Engineer: The target is a GAF domain-containing protein from Pseudomonadota, possibly a single domain of it: MSNSNPNVILPALASVASALQEGQPAEVVWETIEQALTQVYGQRLFTVLAYDEQSSRLGRLHSNRPDINPVGGFKRVTRSMWADHVLHRGDMFIGSTREDIKAVFSEYEVLWSIGCESVLNIPVRKNGVTIGTMNLLAGAGQYDHADVRLALVFAQLAVVPLEASLDRLRELGEPDHMEQV

The starting design is a 74-residue minibinder: MDNFEELAEIFREEGVSEEDIEEMRAALSTGDPKTQAQNALFFILFQQKKKGIDSERIRQLRDFLLDLIDFFSQ

Modelled complex:
Amino acid sequence: MSNSNPNVILPALASVASALQEGQPAEVVWETIEQALTQVYGQRLFTVLAYDEQSSRLGRLHSNRPDINPVGGFKRVTRSMWADHVLHRGDMFIGSTREDIKAVFSEYEVLWSIGCESVLNIPVRKNGVTIGTMNLLAGAGQYDHADVRLALVFAQLAVVPLEASLDRLRELGEPDHMEQV
Amino acid sequence: MDNFEELAEIFREEGVSEEDIEEMRAALSTGDPKTQAQNALFFILFQQKKKGIDSERIRQLRDFLLDLIDFFSQ
């Protein structure tokens, strides 16, 4: 359930803005965003993915459960209806049930094992291009009434740190020998 | 899914747009069989949520896809 209390929302937004204003390290910024989104939306699992539209590559920048969702990788995205919706069109996606998790995630059994039965995918976009996603997972129905316009505000606060991380991934130059079909 | 055109006709009968059906066709023409089954399941669940589709044929197809994904995950 989204928290609509201004006394929760405004401090959550301010904490993220403050971390950005003070130039905190990227890992601190992701932890601050995680805490803010947890206060507003709730979650059992939070991840941040970088997406390079030109090369169609996706890499995980942050996870609050790295034991289950390891940080890293920068691999070509297999075409999917989920990817077309979230990455290409830049639309928010809400999955309400275990079956939605099964339809979206290759590792759905692991997600189910930690109680993830719903998802909110928040695309992060700059100039009409998706550069990554912030992803919240929780029990069934958790995000059915999530304020997606507020999620857009959080997404725009994430543009700077996400773009910086994406630039670093591009500079490291993962070999482009693993083509996905 | 043995025949995409049979599947597409089921969705047309349920009122799914040709634009959405072509999006599904594109998604089903790529990836391994597990990914294809996941895409088909995604499509059904999305259409059920947005359009209220709940015919017996659609439920049977959904249940088949759930089982098929399990099979490919073992």

How does it sit?

Analyst: All structures and binding effects here are computed rather than measured, so they may be mistaken. The target residues involved are numbered 78 and up; lower numbers are the binder's. On binder helix 3, Phe42 rests against target Met81, Trp82, Phe93 and Val104, while Lys34, Gln38, Asn39 and Lys49 hydrogen-bond to the target's backbone. Helix 2 flanks target Met81, and helix 4 lies along target Lys102 and Tyr108.

Engineer: What does Glu23Tyr/Thr30Glu do in the first round?

Analyst: Predicted binding is about the same, so the starting design remains the baseline. Glu23 forms a salt bridge with target Arg89 but sits near the similarly charged Asp84. Tyr23 gives up the bridge, hydrogen-bonds to Asp84 and still touches Met81. In a binder loop, Glu30 leans on target Arg79, which threonine only grazed. Gains and losses may cancel.

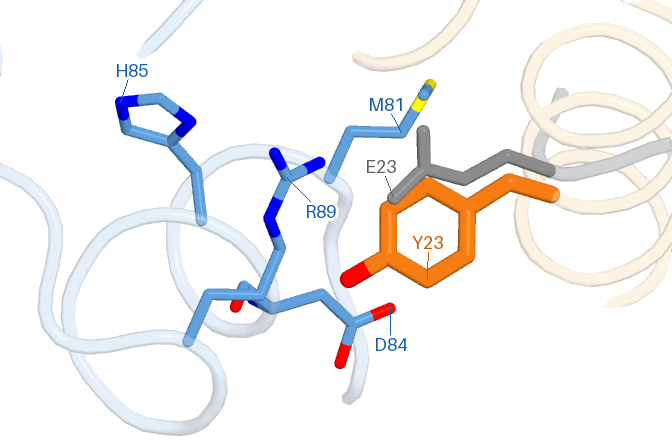
Glu23Tyr, with the old side chain gray, the new one orange, and target Met81, Asp84, His85 and Arg89 blue. Dashes in these pictures mark polar contacts in a single prediction; a bond that most other predictions lack is treated as absent in the text.

Engineer: And Gln38Met/Asp70Ile?

Analyst: The calculation strongly disfavors it and finds no reliable placement for the binder. In the baseline, Gln38 hydrogen-bonds to the backbone of target Lys102 and Phe105, while Asp70 on helix 4 pairs with Lys102's charge and bonds to Tyr108. Nonpolar replacements probably forfeit those interactions, though either mutation could be responsible.

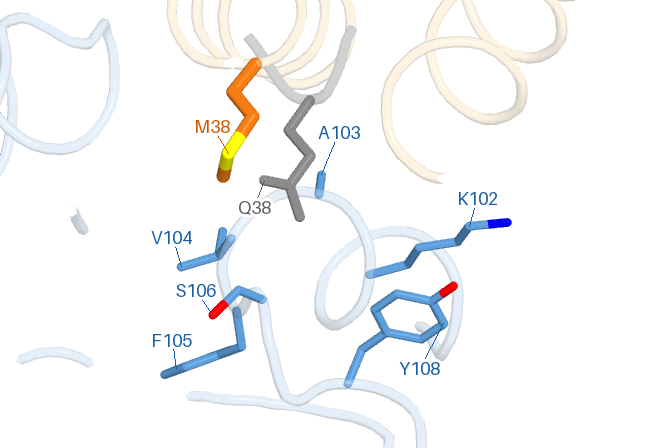
Gln38Met beside target Lys102, Ala103 and Phe105.

Engineer: How about Ala27Val/Lys49Arg?

Analyst: It is predicted to bind better and becomes the baseline. On helix 2, Ala27 touched only target Met81; the bulkier valine also reaches Arg79 and Ser80. On helix 3, Arg49 exchanges lysine's hydrogen bonds to target Ile94 and Ser96 for one to Thr97 and a salt bridge with Asp100. Fuller packing, charge pairing or both could account for the gain.

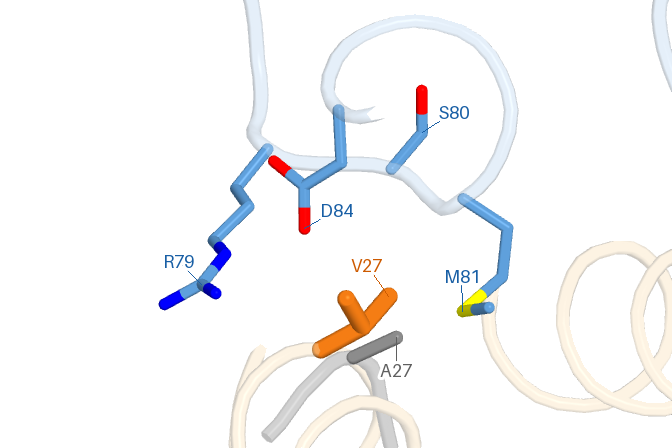
Ala27Val with target Arg79, Ser80 and Met81.

Engineer: What happens with Glu23Leu/Asn39Tyr?

Analyst: Predicted binding is far worse. Leu23 lies against target Arg79, Met81 and Asp84 but cannot pair with Arg89. Tyr39 bonds to target Thr78, abandoning asparagine's hydrogen bond to the Met81 backbone, and binder Val27 loses Met81 too. The ring may be too large for a spot that suits a short amide.

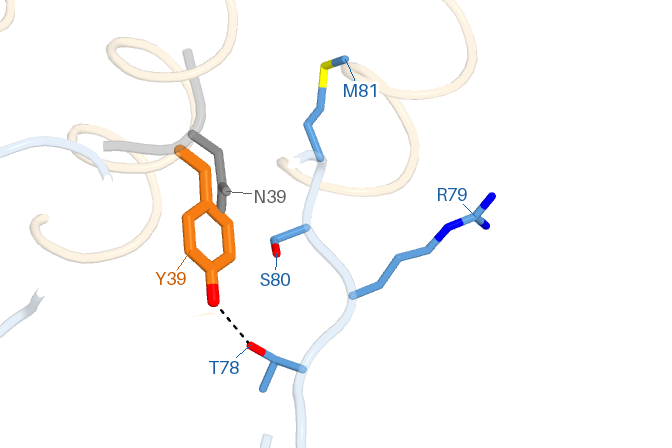
Asn39Tyr near target Thr78, Ser80 and Met81.

Engineer: And Glu23Asn/Ile69Glu?

Analyst: That pair is heavily disfavored by the calculation, leaving no trustworthy arrangement to inspect. The baseline's Ile69, on helix 4, packs against target Lys102 and Tyr108. Glutamate there plausibly spoils a nonpolar contact and crowds negative charge beside binder Asp70, but removing Glu23's salt bridge may also matter.

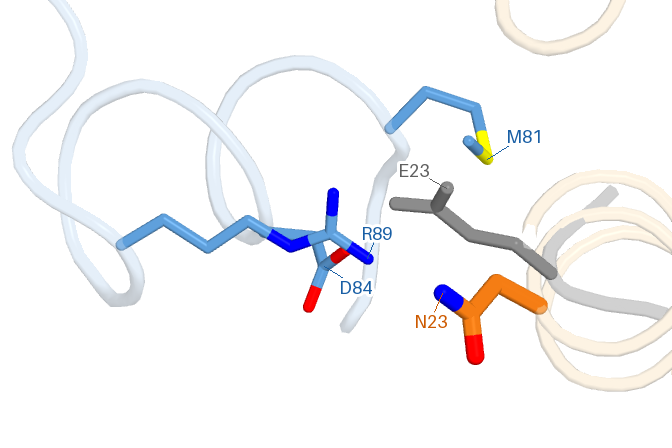
Glu23Asn with target Met81, Asp84 and Arg89.

Engineer: What about Glu23Tyr/Ala26Tyr, both on helix 2?

Analyst: It is predicted to bind worse. Tyr23 again bonds to target Asp84, and Tyr26 packs against and bonds to Arg79, which alanine hardly reached. However, binder Asn39 stops packing on Met81, and Asp70 comes near the target's negative Glu109. With gains alongside those shifts, the contacts don't clearly explain the result.

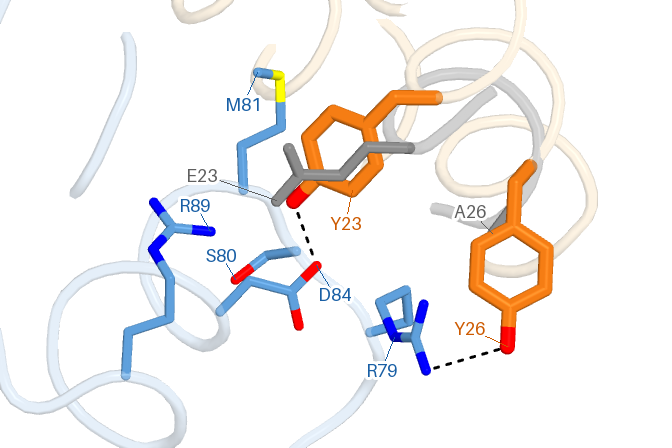
Glu23Tyr/Ala26Tyr beside target Arg79, Met81 and Asp84.

Engineer: How does Glu23Gln/Phe46Leu fare?

Analyst: The calculation shows no real preference, so the baseline stays. Neutral Gln23 loses the Arg89 bridge but turns a likely repulsion from target Asp84 into a hydrogen bond. On helix 3, the smaller Leu46 largely lets go of target His85, while binder Phe42 picks up that contact, perhaps compensating.

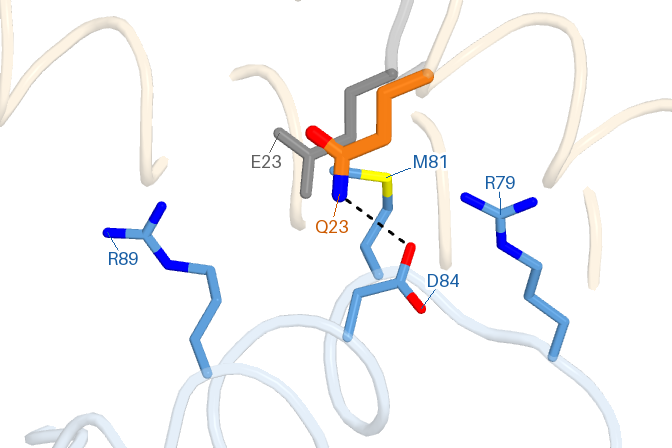
Glu23Gln near target Met81, Asp84 and Arg89.

Engineer: And Val27Ile/Phe42Tyr?

Analyst: Predicted binding is essentially unchanged, and neither mutation is kept. Ile27 touches the same target residues as valine. Tyr42 retains phenylalanine's hydrophobic partners and adds packing and a hydrogen bond with target His85. Both sites seem to tolerate a little more bulk; the new bond may only repay the cost of taking a hydroxyl out of water.

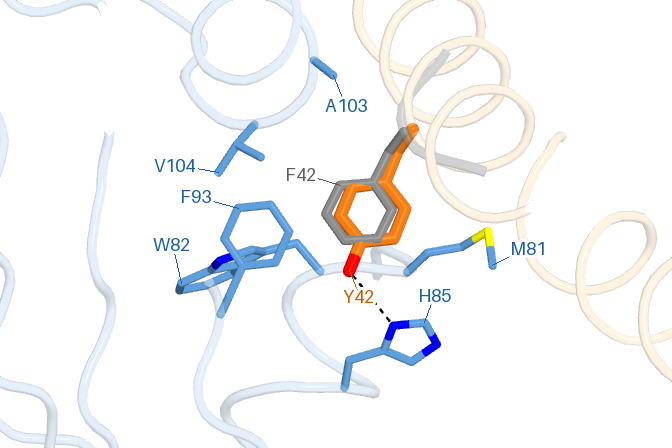
Phe42Tyr among target Met81, Trp82, His85, Phe93 and Val104.

Engineer: What does Ala26Gly/Asn39Ala give?

Analyst: A design the calculation disfavors. Position 26 only skims target Arg79 either way, but Ala39 loses the hydrogen bond to the Met81 backbone and most of the packing there and at Ser80. That loss is a likely cause, although flexible glycine may also loosen helix 2.

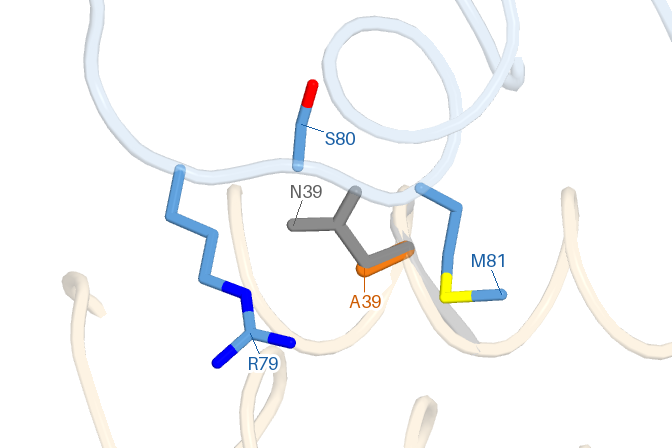
Asn39Ala beside target Arg79, Ser80 and Met81.

Engineer: What about Glu23Tyr/Leu66Met?

Analyst: The calculation favors this round, and both mutations join Val27 and Arg49 in the baseline. Tyr23 lies on target Met81 and Asp84, replacing glutamate's mixed charge interactions with a hydrogen bond to Asp84. On helix 4, Met66 keeps leucine's contacts with target Glu99 and Lys102. Tyr23 brought no net gain with its earlier partners, so the benefit could come from Met66 or the combination. The shifts at binder Asn39 and Asp70 seen with Glu23Tyr/Ala26Tyr recur here, suggesting they weren't decisive there.

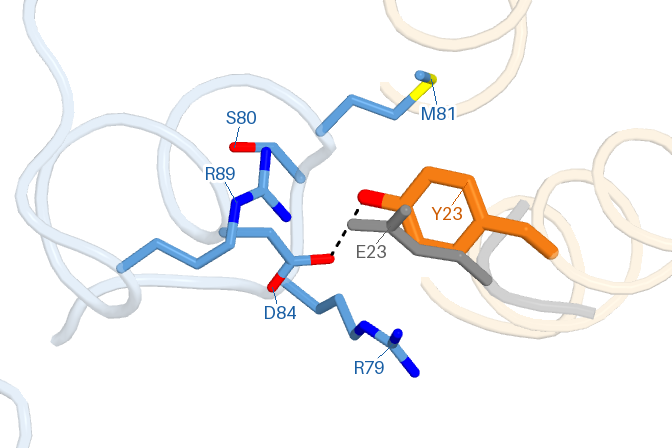
Glu23Tyr with target Arg79, Met81, Asp84 and Arg89.

Engineer: And Ala26Lys/Lys34His?

Analyst: It is predicted to bind much worse. Lys34 on helix 3 hydrogen-bonded to the backbone of target Ser106; the shorter histidine makes no lasting contact, and binder Gln38 slips off Ala103. Lys26, like alanine, scarcely meets target Arg79. Lost reach at 34 seems the likelier cause, though it isn't isolated.

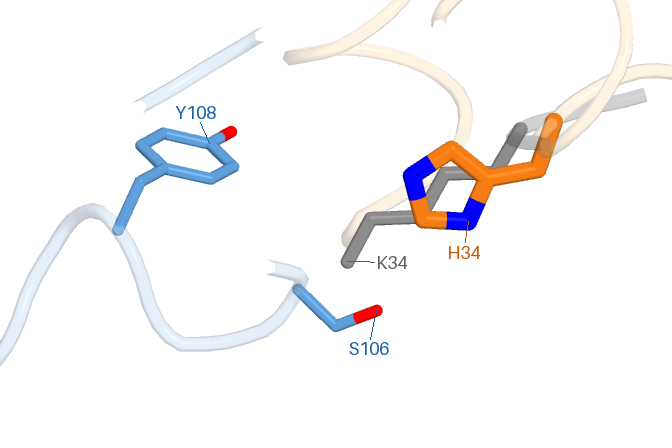
Lys34His near target Ser106 and Tyr108.

Engineer: How does Thr35Glu/Phe42Met do, on helix 3?

Analyst: Predicted binding is better, so both are carried forward. Position 35 stays peripheral, brushing target Thr78 instead of Arg79. Met42 keeps the ring's partners, which by now include target Ala103. Binder Leu45 and Phe46 gain packing on Phe93, and Phe46 on His85, although Arg49's salt bridge and some packing on Glu99 and Lys102 go. Flexible methionine may let the helix settle onto the hydrophobic patch, but Glu35 could contribute.

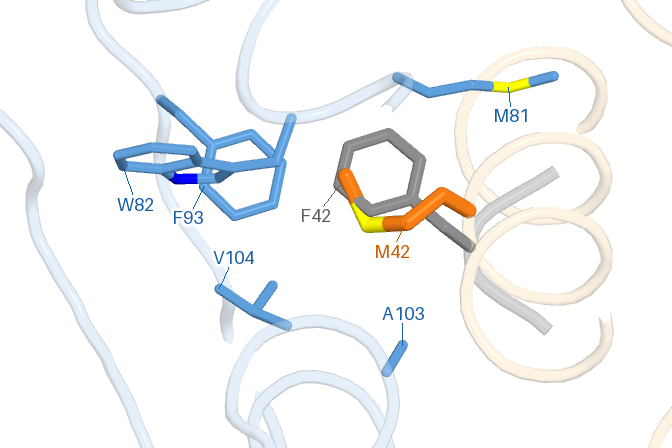
Phe42Met among target Met81, Trp82, Phe93, Ala103 and Val104.

Engineer: What happens with Phe43Pro/Ser73Val?

Analyst: The calculation disfavors it by a wide margin. Pro43 still touches target Met81, but proline lacks the backbone hydrogen a helix needs and may distort helix 3. Binder Met24 and Val27 both lose Met81. On helix 4, Val73 touches target Tyr108 without serine's hydrogen bond, another possible cost.

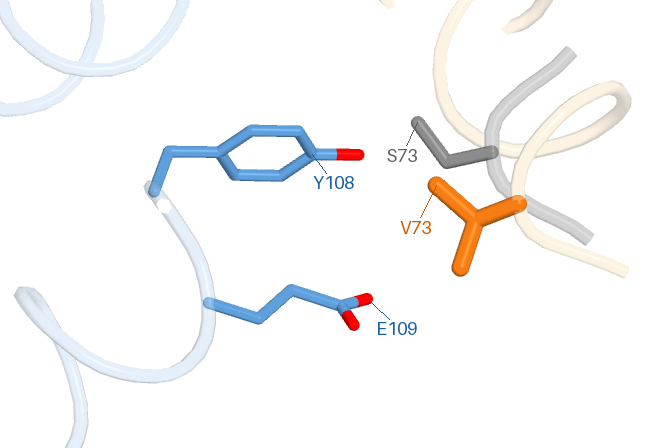
Ser73Val beside target Tyr108 and Glu109.

Engineer: And Gln38Tyr/Asn39Trp?

Analyst: Binding is predicted to be far worse, with no dependable model of the complex. The original amides bond to the target backbone at Lys102, Phe105 and Met81. Large aromatic rings probably cannot reproduce that close geometry, in keeping with the other rounds that replace either residue.

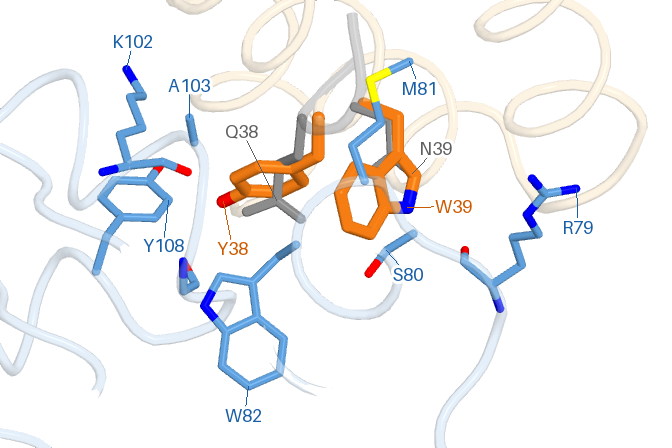
Gln38Tyr/Asn39Trp laid onto the earlier design's pose, near target Ser80, Met81, Lys102 and Phe105.

Engineer: What about Tyr23Val/Thr30Val?

Analyst: It is disfavored by the calculation. Val23 loses tyrosine's hydrogen bond to target Asp84 and hardly reaches that residue or Met81. The loop's Val30 gains packing on Arg79, but binder Met42 loses Ala103 and Val104, and Met24 loses Met81. Valine at 23 may be too short and nonpolar to hold this edge.

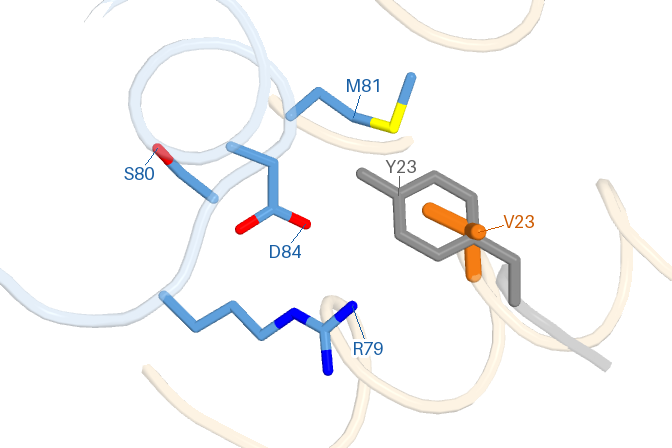
Tyr23Val with target Arg79, Met81 and Asp84.

Engineer: How does Asn39Gln/Leu41Pro fare?

Analyst: It is predicted to bind far worse. The longer Gln39 bonds to the backbone of target Arg79 instead of Met81, and Pro41 nearly loses leucine's contact with Ala103. Binder Met24 and Val27 also come off Met81. A misplaced amide, a proline-strained helix 3 or both could explain it.

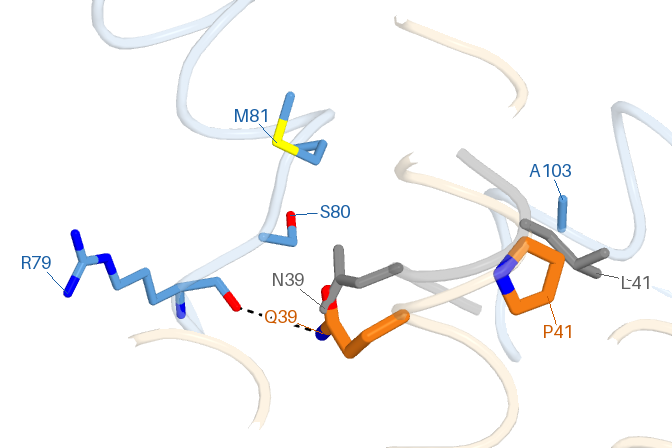
Asn39Gln/Leu41Pro near target Arg79, Ser80, Met81 and Ala103.

Engineer: Which design is best overall?

Analyst: The one carrying Glu23Tyr/Ala27Val/Thr35Glu/Phe42Met/Lys49Arg/Leu66Met. It is predicted to bind far better than the start, with a confidently modelled interface.

Its sequence is: MDNFEELAEIFREEGVSEEDIEYMRAVLSTGDPKEQAQNALMFILFQQRKKGIDSERIRQLRDFLMDLIDFFSQ

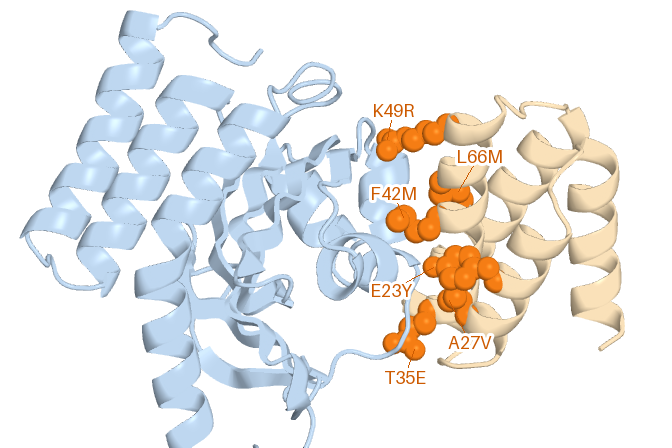
The whole final complex, with the target pale blue, the binder pale orange and side chains that differ from the start as orange spheres.

Engineer: So what does this target want from a binder?

Analyst: The predictions favor an intact helix 3 laying hydrophobic side chains at 42, 43, 45 and 46 over target Met81, Trp82, His85, Phe93 and Val104. Methionine at 42 features in the best design, though aromatics also fit. Around that core, they favor Lys34, Gln38 and Asn39, hydrogen-bond donors whose lengths suit the target's exposed backbone, with a long basic residue at 49.

On helix 2, they favor valine or isoleucine at 27, and the best design has Tyr23 covering target Met81 and bonding to Asp84. On helix 4, they favor nonpolar residues at 66 and 69 beside polar Asp70 and Ser73, together holding target Lys102 and Tyr108.

Since the mutations come in pairs, each single-residue preference is an inference. With that caveat, the calculation argues against prolines in helix 3, replacing the backbone-bonding residues at 34, 38 and 39, putting a negative charge at 69, and making 70 or 73 nonpolar.